The surface that this binder covers on SH3 domain-binding glutamic acid-rich-like protein 3, from Archosauria, is mostly loop. It combines a stretch rich in proline and phenylalanine, a short loop leading into a helix with basic side chains, and a polar patch. The starting design was a 76-residue minibinder.

Target sequence: MPAGRRRGCRSSLPPFFHPPSLPRCSPGRAGAGSGRDRTLSTLKVYSTSVTGSREIKSQQSEVTRILDGKNIKYELVDISQDNALREEMRAKAGNPKAIPPQIVNGDQYCGDYELFVEAVEQNTLQEFLKLA

Starting binder: SDEQIYNKIYNIVIITLEILEYEPDPDERIENLEDLIDDLYDLLEETDNPEIIIIIKILIIILEYILEEVKRRKQQ

Structure prediction before any mutation:
Amino acid sequence: MPAGRRRGCRSSLPPFFHPPSLPRCSPGRAGAGSGRDRTLSTLKVYSTSVTGSREIKSQQSEVTRILDGKNIKYELVDISQDNALREEMRAKAGNPKAIPPQIVNGDQYCGDYELFVEAVEQNTLQEFLKLA
Amino acid sequence: SDEQIYNKIYNIVIITLEILEYEPDPDERIENLEDLIDDLYDLLEETDNPEIIIIIKILIIILEYILEEVKRRKQQ
């Protein structure tokens, strides 16, 4: 019996919590979220404009600068604009603690900042991004 | 837009709550809270809406109070 444990560590989040039971932005089949992706097969870079970390902001900027410099098209997704985007990023990364930047291509997870930088250094960025 | 800024404010509140509930290391709590306060100051520069500015300034006061309380408990 964990007497020192605080009550409400689990599932006691406020009612604005958006669990998978309200999936308006999840698999874009209908309606709402970030849009309808009927033919979308493009890179997404998940980022956040509010984070509490200068290091994360620097990492996000480095990713986008490198992609821009190589003329690789991508969609920048700011998860601070909608909680559903944060859950989408974490679901696609397969990690409930995932933090930006996260790079995906359609349904395929490419990796995080460290893997991105490693792919650039090893000249394997096209493979990393699943571009062929 | 003002709606996107309101959503960013909401996210700062959620991140603060997550830090306080799920980050047990006081040094990490302090670092995360300091960075969120910096984000609030950056957000002040993104808006001219006086209602949003007031909200951001109130949040800065609250987060600075929380930060000082975390620091006090670490010293004990």
């Amino acid at each position: 019996m964990p007497a020192g444990r605080r009550r409400g560590c689990r599932s006691s989040l406020p009612p604005f919590f958006h669990p998978p039971s309200l999936p308006r932005c999840s698999p874009g089949r209908a309606g709402a979220g970030s849009g309808r992706d009927r033919t979308l097969s493009t890179l997404k870079v998940y980022s956040t404009s509010v984070t509490g970390s200068r290091e994360i902001k620097s990492q996000q900027s480095e990713v986008t600068r490198i992609l821009d410099g190589k003329n690789i098209k991508y969609e920048l997704v700011d998860i601070s604009q909608d909680n559903a985007l944060r859950e989408e990023m974490r679901a696609k990364a397969g990690n409930p603690k995932a933090i930006p930047p996260q790079i995906v291509n359609g349904d395929q997870y490419c990796g995080d900042y460290e893997l991105f930088v490693e792919a650039v250094e090893q000249n394997t960025l096209q493979e990393f991004l699943k571009l062929a | 837009s003002d709606e996107q800024i309101y959503n960013k404010i909401y996210n700062i509140v959620i991140i603060t709550l997550e830090i306080l509930e799920y980050e047990p290391d006081p040094d990490e709590r302090i670092e995360n809270l300091e960075d969120l306060i910096d984000d609030l100051y950056d957000l002040l520069e993104e808006t001219d809406n006086p209602e949003i500015i007031i909200i951001i300034k109130i949040l800065i006061i609250i987060l600075e109070y929380i930060l000082e309380e975390v620091k006090r408990r670490k010293q004990q």

All structures and changes in binding described here were computed, and none was checked by experiment.

## Variant 1

Substituting E to P at position 21 weakened the modelled interaction. Neither this variant nor the starting design could be placed reliably on the target, so contacts offer no explanation, though proline may have disturbed the binder's first helix. The start remained the parent, meaning the best design so far.

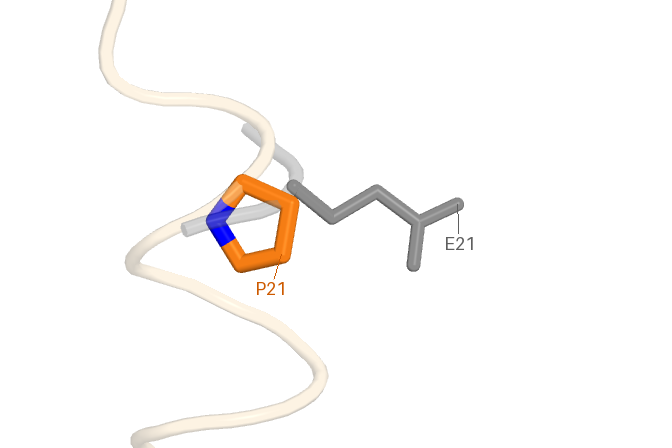
E to P at position 21, with the old side chain gray and the new orange; target residues, blue elsewhere, are too distant to appear. In every panel, a dashed line is a polar contact in that particular model; the text goes by what most predictions agree on, which may be fewer bonds.

## Variant 2

D to Y at position 39, in the second helix, was predicted to be harmful. It exchanged a small acid for a bulky ring, but with no dependable binding mode before or after, the cause stayed unclear.

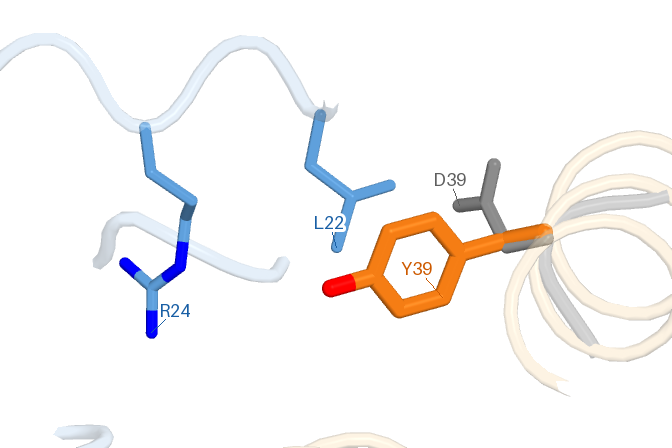
D to Y at position 39, with target L22 and R24.

## Variant 3

K to R at position 8, in the first helix, left the modelled interaction about the same and was not kept. The variant did adopt a defined pose, in which arginine hydrogen-bonded to target S49 and lay against S80 and Q81.

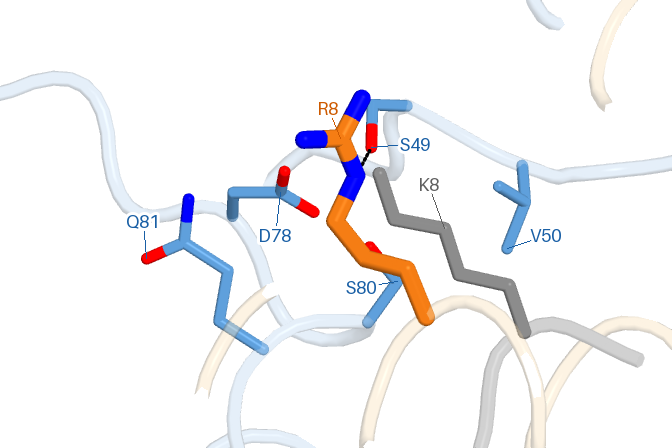
K to R at position 8, with target S49, S80 and Q81.

## Variant 4

E to Y at position 3 was predicted to stabilize the complex greatly. Unlike its parent, this variant had a well-defined pose, with the tyrosine, early in the first helix, resting against target D82 and hydrogen-bonding to it. Removing a negative charge near that aspartate may also have helped. This became the parent.

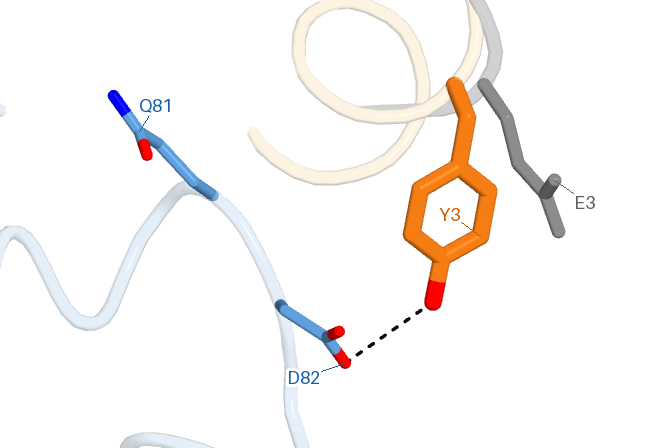
E to Y at position 3, with target Q81 and D82.

## Variant 5

D to S at position 35, in the second helix, was predicted to be harmless but was not carried forward. The aspartate had touched target G52 and formed a salt bridge with K57. Serine kept the G52 contact and hydrogen-bonded to the target's T51 backbone. Elsewhere, binder D38 paired with target R54 while binder E18 left target P14, so gains and losses may have cancelled.

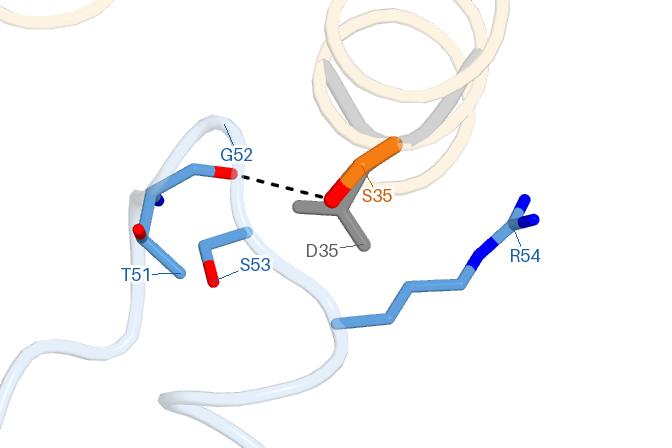
D to S at position 35, with target T51, G52 and R54.

## Variant 6

With L to S at position 36, the modelled interaction became much weaker. The leucine, on the second helix, had sat against target G52, and the variant had no reliable pose. Glycine leaves the backbone exposed, and serine was probably too small and polar to cover it.

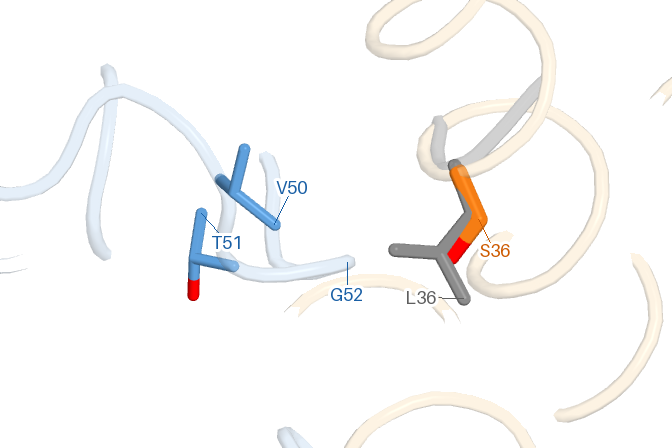
L to S at position 36, with target V50, T51 and G52.

## Variant 7

D to S at position 39 was predicted to destabilize the complex severely. The aspartate had formed a salt bridge with target K57, and without it the binder could not be placed with confidence. Together with the earlier tyrosine result, this suggests that the negative charge matters here.

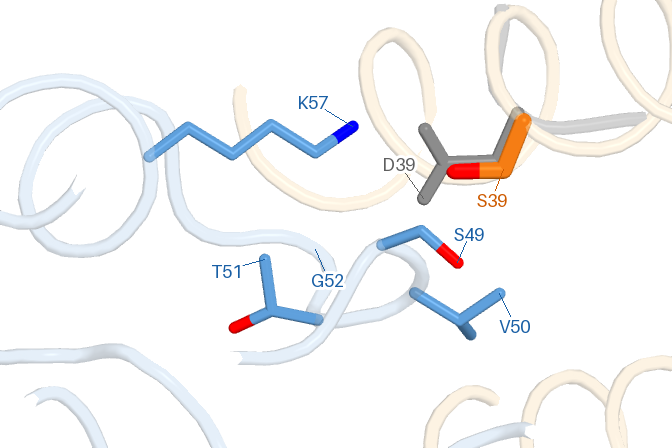
D to S at position 39, with target T51, G52 and K57.

## Variant 8

L to Y at position 36 was predicted to be very harmful. Replacing the leucine that covered target G52 again left no trustworthy pose. Since both a smaller and a larger polar residue fared badly, the site appears to need leucine's size and nonpolar character.

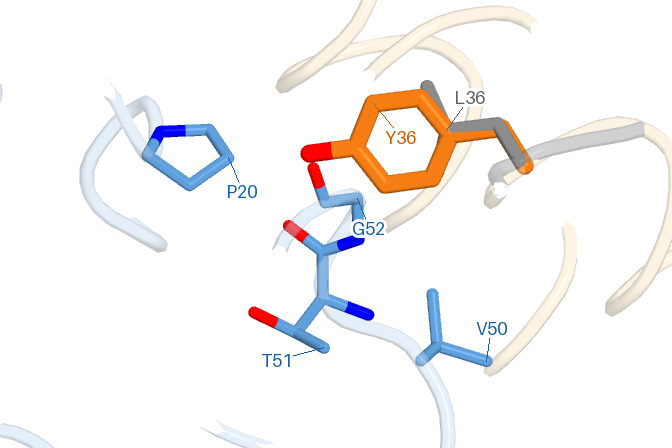
L to Y at position 36, with target P20, V50 and G52.

## Variant 9

The modelled interaction weakened with Y to E at position 22, at the end of the first helix. The ring had lain against target P14, whereas glutamate found no lasting partner. The binder shifted, separating its I14 from target F16 and its E18 from target P14. An aromatic face probably suits that proline better than a charge does.

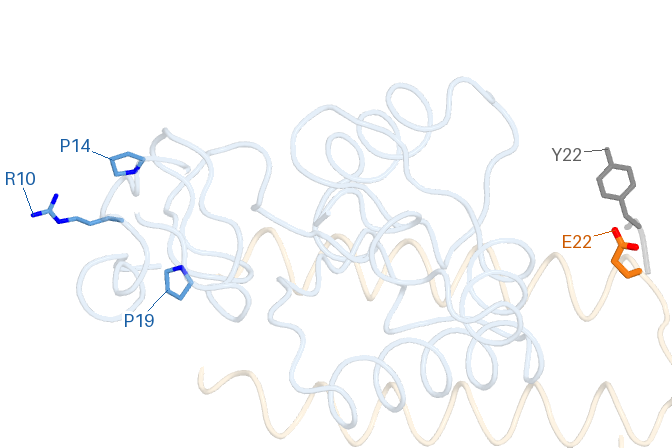
Y to E at position 22, with target R10, P14 and P19.

## Variant 10

K to H at position 8 strongly destabilized the predicted complex. In the parent, lysine formed a salt bridge with target D78, hydrogen-bonded to S49 and touched V50 and S80. The variant had no settled pose, perhaps because histidine is shorter and mostly uncharged.

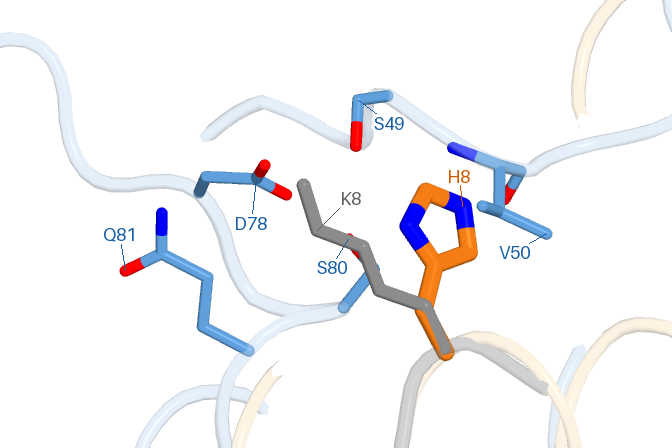
K to H at position 8, with target S49, V50 and D78.

## Variant 11

D to V at position 35 made the modelled interaction stronger. Valine gave up the salt bridge to target K57 but still touched that residue and G52, and added contact with R54. As serine had suggested, the charge seemed dispensable, and a nonpolar group may better suit the hydrocarbon portions of these basic side chains. This became the parent, carrying Y3 and V35.

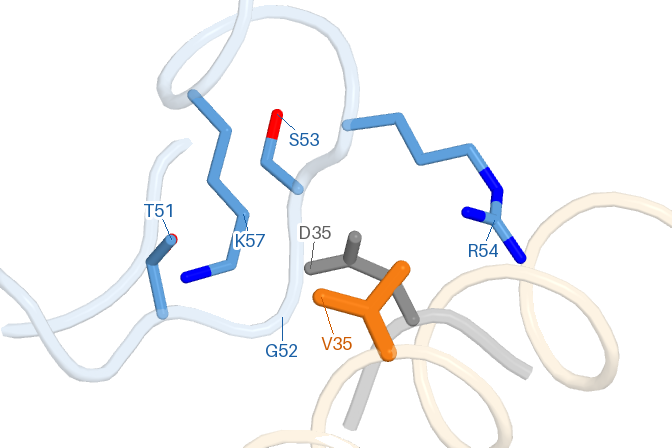
D to V at position 35, with target G52, R54 and K57.

## Variant 12

I to W at position 15, in the first helix, was predicted to be highly harmful. Isoleucine had fitted against target F17 and V50. Tryptophan left F17 and spread along target V50 to S53 and I56, and the binder moved. Binder I19 and N32 gained contacts with target G52, but binder V35 lost its own, and hydrogen bonds from binder K8 and E18 broke. The ring was probably too bulky for the original fit.

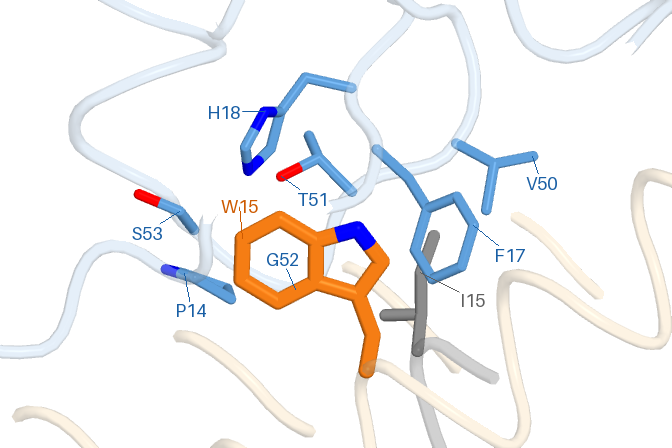
I to W at position 15, with target F17, V50, T51 and G52.

## Variant 13

K to S at position 8 left the modelled interaction far weaker. Serine hydrogen-bonded to target S80 but lost the links to D78, S49 and V50. In the shifted pose, binder Y3 and N7 no longer rested on target D82, and binder E18 lost its bond to the target's F17 backbone. A short polar group apparently could not replace lysine's reach and charge.

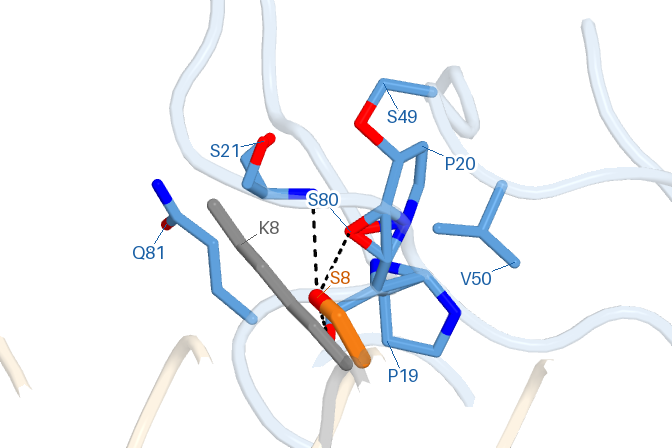
K to S at position 8, with target S49, V50 and S80.

## Variant 14

A large destabilization was predicted for K to I at position 8. Isoleucine touched only target Q81. The binder moved, gaining contacts with target G52 and S53, but its Y3 left target D82 and its N7 lost a hydrogen bond to target S80. Of the replacements tried here, only arginine was tolerated, albeit in an earlier parent, which points to a need for a long, positive side chain.

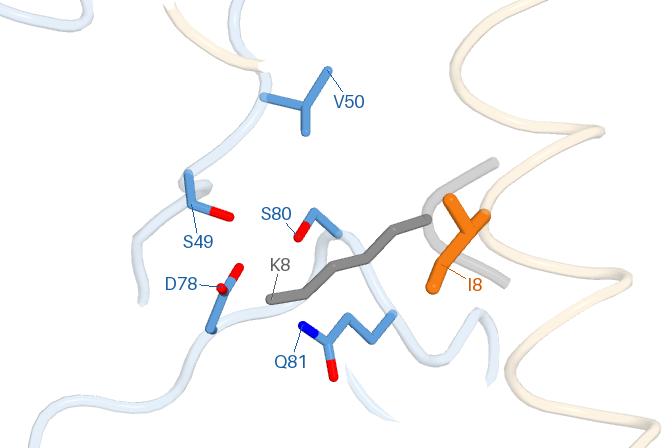
K to I at position 8, with target D78, S80 and Q81.

## Variant 15

D to E at position 38, in the second helix, was predicted to be helpful. The parent's aspartate had no persistent target contact, while glutamate formed a salt bridge with target R54, plausibly through its extra reach. Binder N7, I15 and E23 gained contacts with target N83, T51 and F17, respectively. Binder Y3 lost its hydrogen bond to target D82, and binder N32 its packing against target G52. This became the parent.

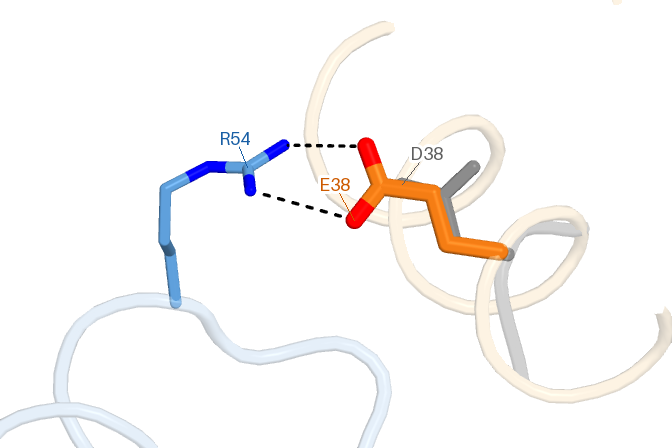
D to E at position 38, with target R54.

## Variant 16

E to K at position 28, in the second helix, weakened the modelled interaction and was not kept. Glutamate had rested against target P20, whereas lysine only grazed target S11. Binder N7, E18 and E23 also lost contacts with target N83, P14 and F17, respectively, suggesting that the charge reversal unsettled more than its own site.

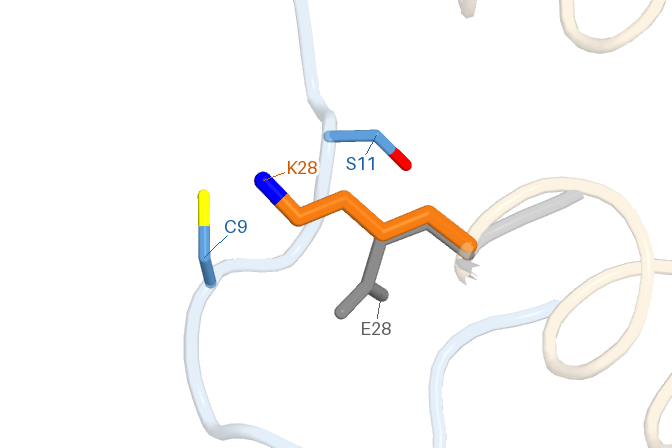
E to K at position 28, with target C9 and S11.

## The resulting design

Variant 15 ranked highest, with a modelled interaction far stronger than the start's. It carried E to Y at position 3, D to V at position 35 and D to E at position 38.

Final binder: SDYQIYNKIYNIVIITLEILEYEPDPDERIENLEVLIEDLYDLLEETDNPEIIIIIKILIIILEYILEEVKRRKQQ

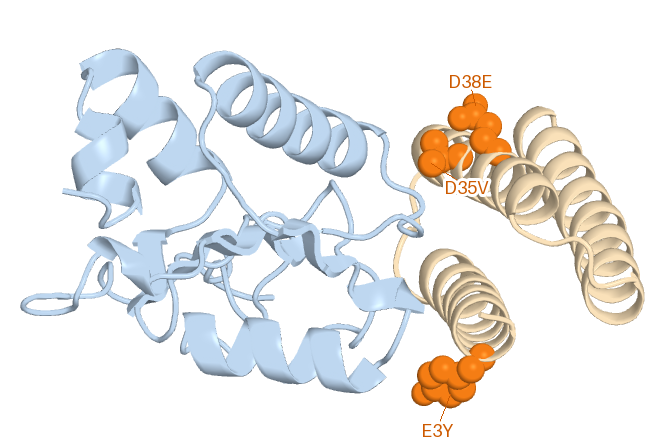
The final complex, with the target pale blue, the binder pale orange and the substituted side chains as orange spheres.

## What this target wants

On the binder's first helix, the predictions favor tyrosine at position 3 against target D82, and a long, positive residue at position 8 facing target D78 and S49. They also favor a moderately sized nonpolar residue at position 15 against target F17 and V50, and an aromatic ring at position 22 on target P14. Binder N7, N11 and E18 supplied hydrogen bonds to the target backbone, though these positions were never varied.

On the second helix, the predictions favor valine at position 35 and leucine at 36 over target G52, followed by glutamate at 38 for target R54 and aspartate at 39 for target K57.

They argue against proline at binder position 21, short or uncharged residues at 8, tryptophan at 15, glutamate at 22, lysine at 28, and serine or tyrosine at either 36 or 39. New contacts that came with a shift of the whole binder did not make up for those lost in the models.